# Side-chain replacements in a minibinder for a Replication protein A OB domain-containing protein

The target is a Replication protein A OB domain-containing protein from Capitella teleta.

Target sequence: MALITFLILQCFYKKTTVDKVTGMSKEKYVGDVLEKGATRTSMFYVYSMEEGARIAQAAAMTFAVAKNIIRQNRNFCYGPDTKVYLKGMKFTFDQTVVDAFLRPPMCELAAIPSSPRKRVSVRGKVTRVTKVTSTAGGSRQQKIYLQDRSGIAAVLQLWDSQVMPDITVSASLTAYAVVPKGNGAFCLSSTKSMEILMEVEEMVEGIVFAVDDG

Starting minibinder: ESGFVMSLDEFLKFVDDFTDVKQFYSFLKQALELEEGKEFLREAVKRMTPKQKEFLRKTFEEYGKEYLELL

Co-folded model of the target and the binder:
Amino acid sequence: MALITFLILQCFYKKTTVDKVTGMSKEKYVGDVLEKGATRTSMFYVYSMEEGARIAQAAAMTFAVAKNIIRQNRNFCYGPDTKVYLKGMKFTFDQTVVDAFLRPPMCELAAIPSSPRKRVSVRGKVTRVTKVTSTAGGSRQQKIYLQDRSGIAAVLQLWDSQVMPDITVSASLTAYAVVPKGNGAFCLSSTKSMEILMEVEEMVEGIVFAVDDG
Amino acid sequence: ESGFVMSLDEFLKFVDDFTDVKQFYSFLKQALELEEGKEFLREAVKRMTPKQKEFLRKTFEEYGKEYLELL
């Protein structure tokens, strides 16, 4: 009977997968967590929709406790006897681990990996912005088209509260913590912890940009 | 910094959810590594019902006898 104390690094989110053998859709909630004393982040899977939805209400940087958790290597799974408490125990953690999660390495648009689990950060000029629309399920969505200095283009899909109806074409954009969508070259999706910085900086070629804007 | 992000009242309700002394001790041990956690528990003990105190006493008798002084 394992008890874990952990930090929620971003809001748990619902994910739909399709079983390749049966064609059946399966839903789960997925979380990124840091267990007390751990040097690396872990995934936390919740197959109960009711419990997943409740846990997903917790903000990033929430300290939590789970009792009777199922451990799968470095990851955790919500089991039949699991109980999650969203007011747990504050603990000291390695901030460099959290920082690397929130601001993963910059990735050239030409080098975007295919894995939807690989968190990256990207930079580009906004060349096109779609209108904010709603899906049949009620999610808000928007696409931002980016182009780098080499002419490589990518599409960043934004979701819900992250949509940017006032974004300006021609602005330079840095997006921290996005993931590949896995369904085509150069397609990215926002994450729950994505941060966007917009700049109109004349020195686009250098490694130094607007550091002193303080 | 203490360990608990819950109020004393929330902690006391949280205690009622435990029936396994080993599991309860594994939670308490993490907080009791800090003096602030010990102080929080001393304040909590002042407010505990006899049933809650008995469960805490049994927990420490089996898994943390050095902490019986907090009762």

Every structure and binding outcome here comes from computation, not from experiment.

## 1. Positions 23 and 27

The variant combines Q to L at position 23 with F to R at position 27, and is expected to reduce affinity. In the parent sequence, both residues sit in helix 2. Q23 touches the target's L3 and K67 and hydrogen-bonds to its N68, while F27 rests against the target's L3, V65 and M89. The variant cannot be placed reliably. Leucine lacks glutamine's hydrogen-bonding amide and arginine brings charge to a greasy patch, so either could be responsible.

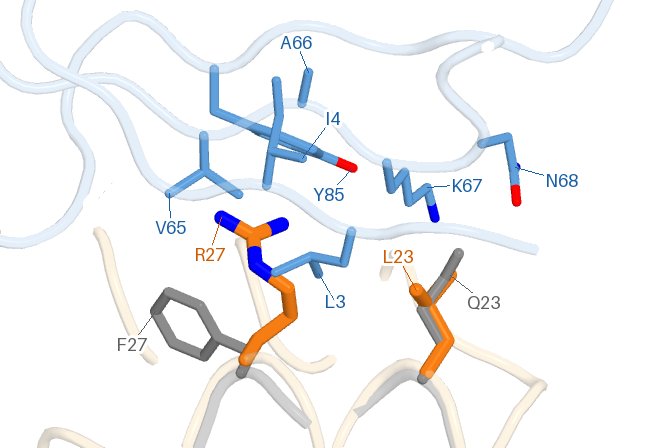
Q to L at position 23 and F to R at position 27, overlaid on the parent's pose near the target's L3, V65 and K67, with old side chains gray, new ones orange and target residues blue. Dashes in these pictures mark polar contacts in a single prediction; the description keeps to bonds found in a majority of the models.

## 2. Position 30

Replacing Q with E at position 30 is expected to reduce affinity. The parent's Q30, in helix 2, hydrogen-bonds to the target's T5 and touches its M89. Glutamate keeps the shape but swaps a hydrogen-bond donor for a negative charge, which may suit these neighbours less well. Its binding position is uncertain.

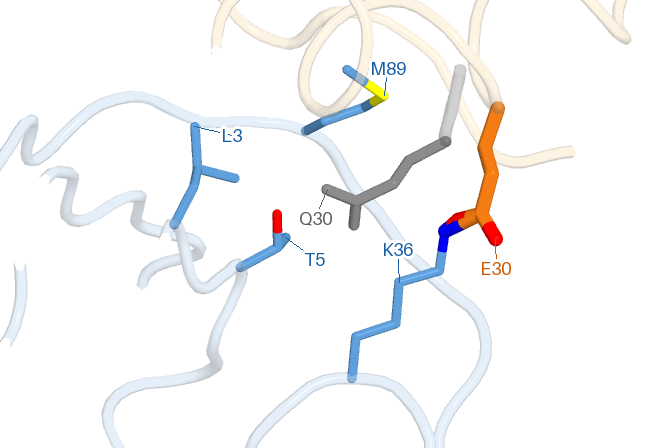
Q to E at position 30, with the target's T5, K36 and M89.

## 3. Positions 4 and 27

Lower affinity is expected from F to V at position 4 together with F to L at position 27. The binder's F4, in the N-terminal loop, only grazes the target's G88 and M89, whereas F27 is well seated on the hydrophobic patch. No dependable complex emerges. Both replacements trade a ring for something smaller, and their effects cannot be separated here.

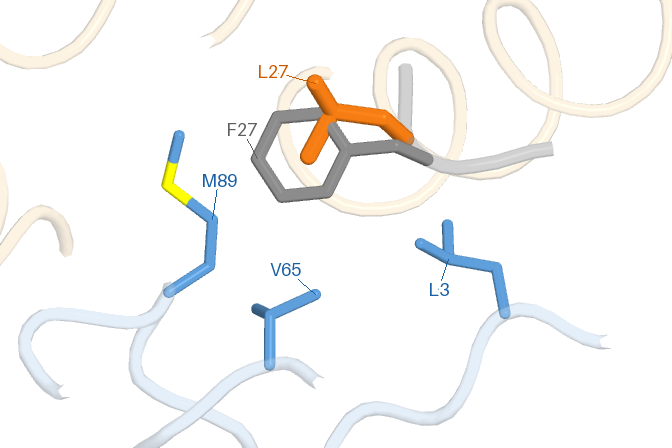
F to L at position 27, with the target's L3, V65 and M89.

## 4. Positions 5 and 6

This variant carries V to I at position 5 and M to K at position 6, and is expected to reduce affinity. The parent's V5 lies along the target's K87, G88 and K90, with a backbone hydrogen bond to G88, which the binder's M6 also touches. The new arrangement is unresolved. Extra bulk could crowd this loop pairing, or the added lysine could repel the target's lysines.

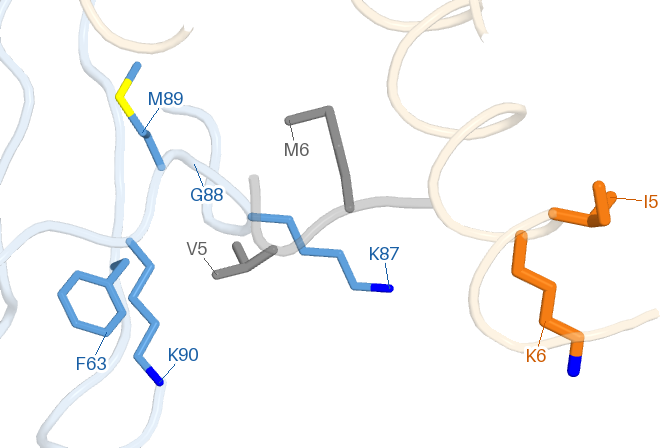
V to I at position 5 and M to K at position 6, overlaid on the parent's pose beside the target's K87, G88 and K90.

## 5. Position 10

With E to V at position 10, affinity is expected to fall. The parent's E10 reaches from helix 1 to form a salt bridge with the target's K87. Valine cannot supply that charge pairing, which may explain why the variant has no trustworthy placement.

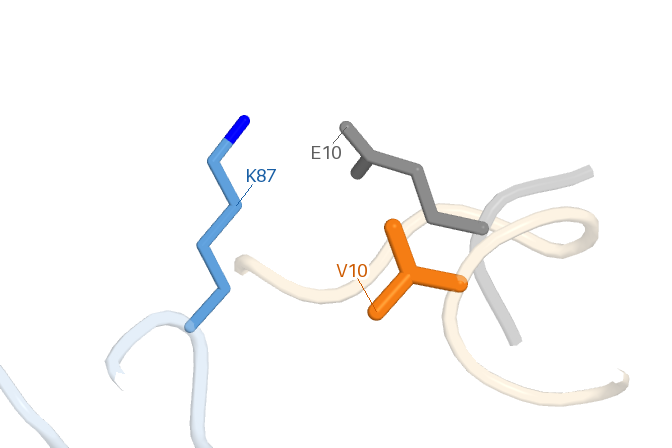
E to V at position 10, with the target's K87.

## 6. Position 5

Replacing V with T at position 5 is expected to enhance affinity. Like valine, the binder's T5 touches the target's K90 and pairs with G88 backbone to backbone. It leaves the target's K87, meets F63 and M89, and adds a hydrogen bond to the G88 backbone. Threonine is about valine's size, so the gain plausibly comes from fitting a hydroxyl into the same space. This variant becomes the parent sequence.

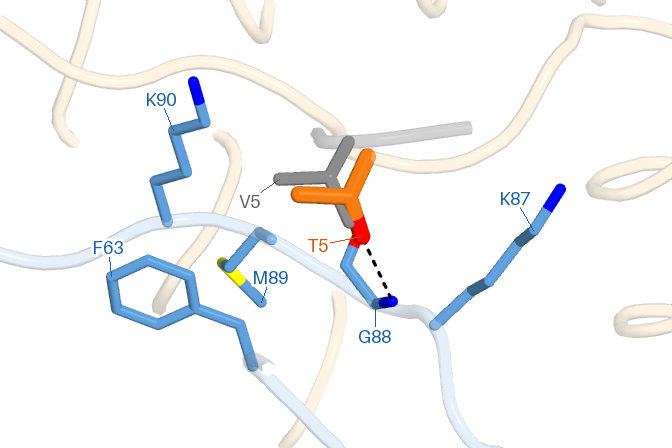
V to T at position 5, with the target's F63, G88, M89 and K90.

## 7. Positions 1 and 18

Together, E to D at position 1 and F to Q at position 18 are expected to enhance affinity. In the current parent, E1 has no lasting contact, but D1 forms a salt bridge with the target's K90. In the loop after helix 1, F18 leans on the target's L3 and K67, while Q18 only brushes those residues and Y85.

Other contacts shift too: the binder's Q30 gains a hydrogen bond to the target's K36, and Q23 loses its bond to the target's N68. The salt bridge may help, but neither replacement is tested alone. Both carry forward into the new parent sequence.

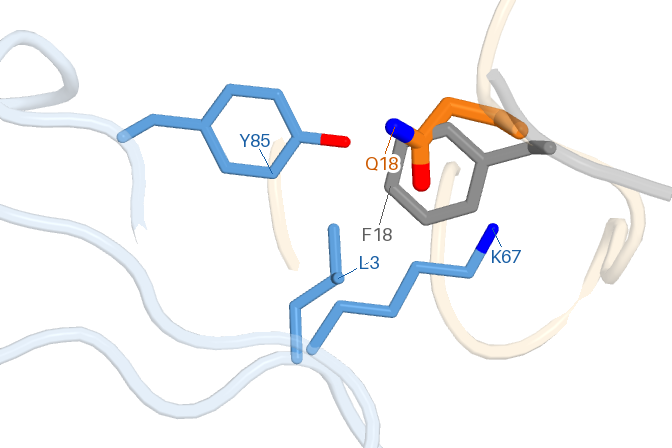
F to Q at position 18, with the target's L3, K67 and Y85.

## 8. Position 14

A large drop in affinity is expected from F to M at position 14. From helix 1, F14 touches the target's L3 and Y85, while methionine keeps only Y85. A broad, rigid ring probably spans these strand residues better than a flexible chain.

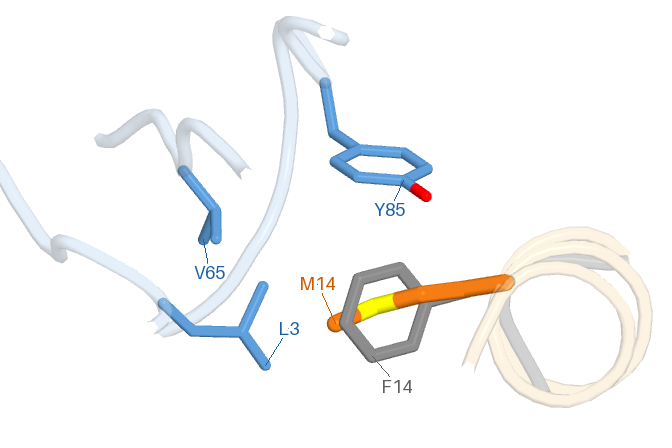
F to M at position 14, with the target's L3, V65 and Y85.

## 9. Positions 23 and 30

The pairing of Q to M at position 23 with Q to E at position 30 is expected to reduce affinity. The parent's Q23 hydrogen-bonds to the backbone of the target's M1 and touches A2 and L3, of which methionine retains only L3. The binder's Q30 hydrogen-bonds to the target's K36 and the K90 backbone, whereas E30 makes just a salt bridge with K36. That charge pair apparently does not offset the losses, although the share of each replacement is unknown.

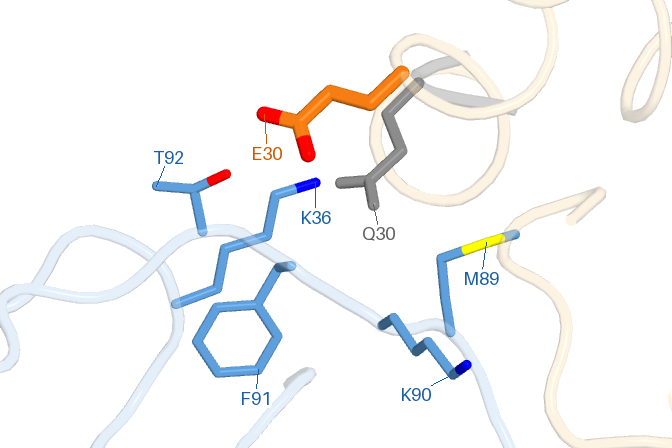
Q to E at position 30, with the target's K36, M89 and K90.

## 10. Position 27

Replacing F with D at position 27 is expected to reduce affinity sharply. The parent's ring covers the target's L3, V65, G88 and M89, and the variant has no credible docking position. Aspartate is short and charged, so it likely covers little of this patch and is costly to bury.

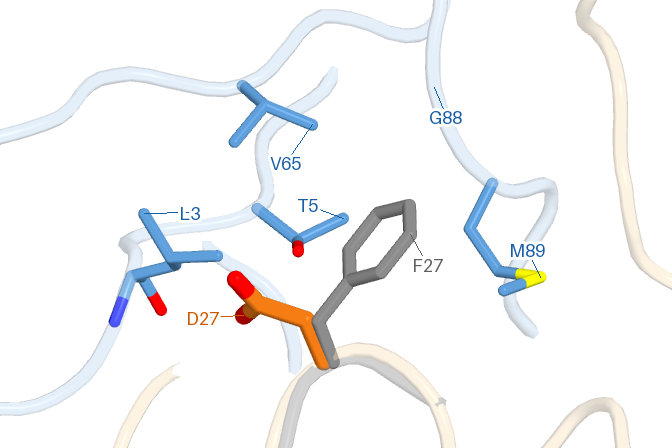
F to D at position 27, overlaid on the parent's pose near the target's L3, V65, G88 and M89.

## 11. Positions 3 and 31

Affinity is expected to decline with G to K at position 3 and A to S at position 31. The binder's K3 preserves glycine's backbone hydrogen bond with the target's K90, and S31 in helix 2 still touches the target's M89. Elsewhere, the binder's T5 leaves the target's F63, and Q30 loses its bond to the K90 backbone. The fit may shift subtly, but the contacts do not show which replacement causes this.

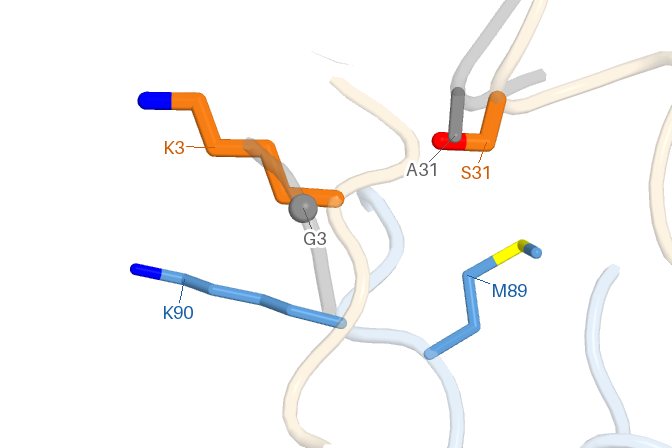
G to K at position 3 and A to S at position 31, with the target's M89 and K90.

## 12. Position 27

On its own, F to L at position 27 is expected to reduce affinity greatly. Leucine holds the target's L3 and M89 but loses V65 and G88. New contacts appear, including the binder's F11 with the target's M89, while the binder's T5 loses the target's F63 and Q30 loses its bond to K36. Hydrophobicity alone seems insufficient here, and the ring's size and flat shape probably matter.

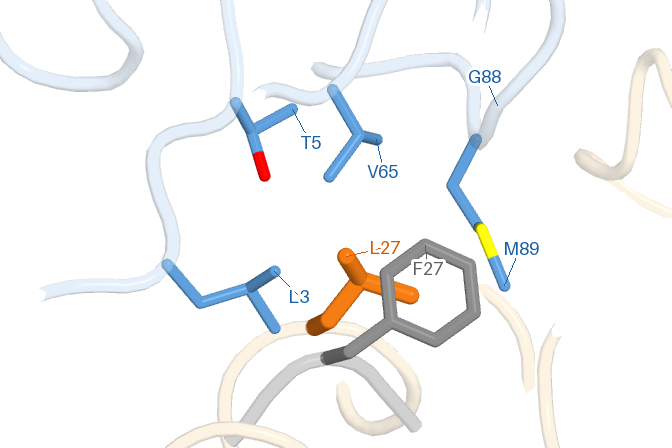
F to L at position 27, with the target's L3, V65, G88 and M89.

## 13. Position 18

For Q to R at position 18, much lower affinity is expected. The parent's Q18 makes only glancing contact with the target's L3, K67 and Y85, yet arginine leaves the complex poorly defined. Since both neutral residues tried here allow docking, repulsion from the target's K67 is a reasonable guess.

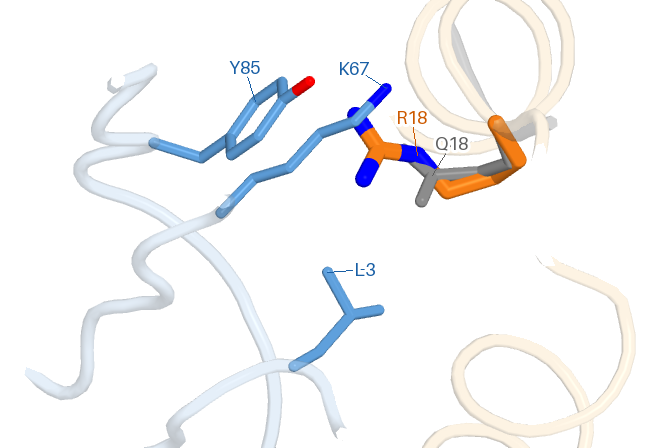
Q to R at position 18, overlaid on the parent's pose near the target's L3, K67 and Y85.

## 14. Position 38

Replacing K with R at position 38 is expected to enhance affinity. Neither side chain at this helix 3 position keeps contact with the target, and the binder's Q23 loses its bond to the backbone of the target's M1. The contacts do not explain the gain. This variant becomes the parent sequence.

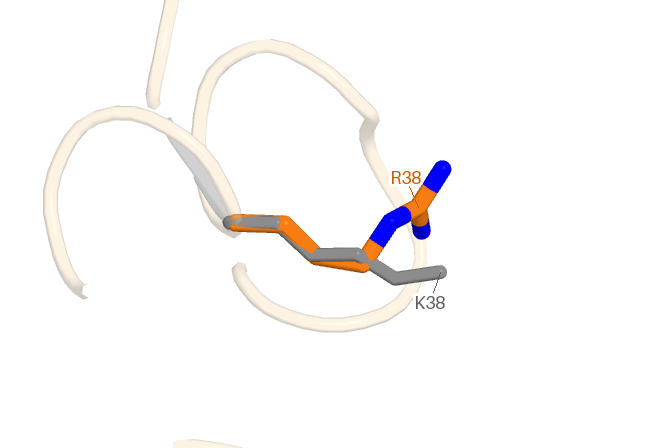
K to R at position 38, with no target residue close enough to draw.

## 15. Position 41

With L to I at position 41, affinity is expected to stay about the same. Neither of these similar hydrophobic residues engages the target from helix 3, and the parent sequence is retained.

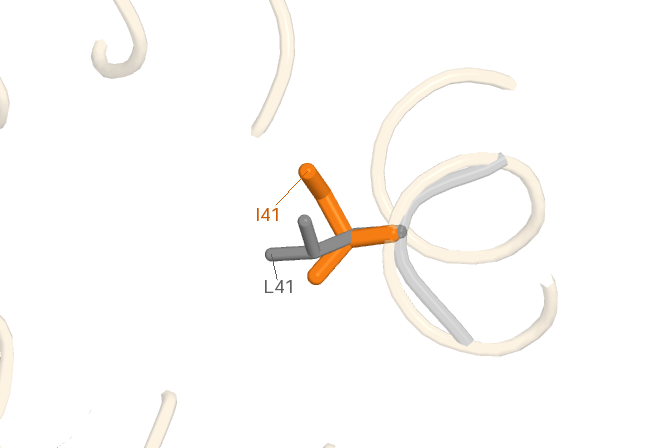
L to I at position 41, with no target residue close enough to draw.

## The resulting design

The best design is variant 14, which carries D1, T5, Q18 and R38. Its interface is confidently modelled, and it is expected to have much higher affinity than the starting minibinder.

Final sequence: DSGFTMSLDEFLKFVDDQTDVKQFYSFLKQALELEEGREFLREAVKRMTPKQKEFLRKTFEEYGKEYLELL

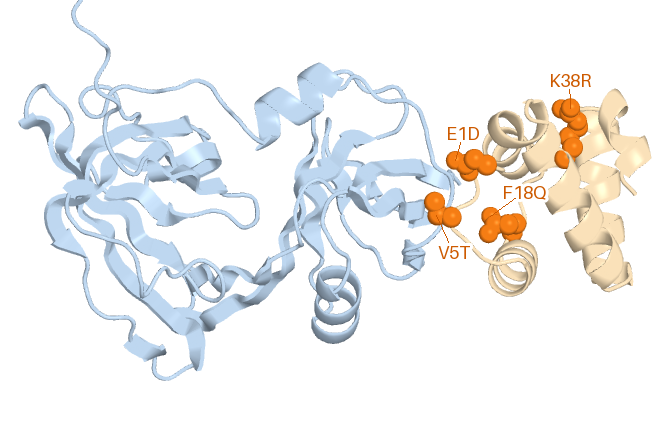
The whole final complex, with the target pale blue, the binder pale orange and side chains that differ from the start as orange spheres.

## What this target wants from a binder

The predictions favor phenylalanine at binder positions 14 and 27, covering the target's hydrophobic surface around L3, V65, Y85 and M89. Non-aromatic substitutes fare much worse, even hydrophobic ones.

Along the target's loop from K87 to K90, they favor backbone pairing through binder positions 3 and 5, with threonine at 5 adding a hydrogen bond. Acidic residues complement the surrounding lysines: the binder's D1, E10 and D17 pair with the target's K90, K87 and K83, respectively, though only E10 is tested by a lone replacement.

Glutamine is favored at binder position 30, where it can hydrogen-bond to both a side chain and the backbone. The best design also has glutamine at 18 and 23, on less direct evidence, and arginine at 38, for unclear reasons.

The predictions argue against losing either central ring, removing the acid at position 10, or introducing charge as aspartate at 27, glutamate at 30 or arginine at 18.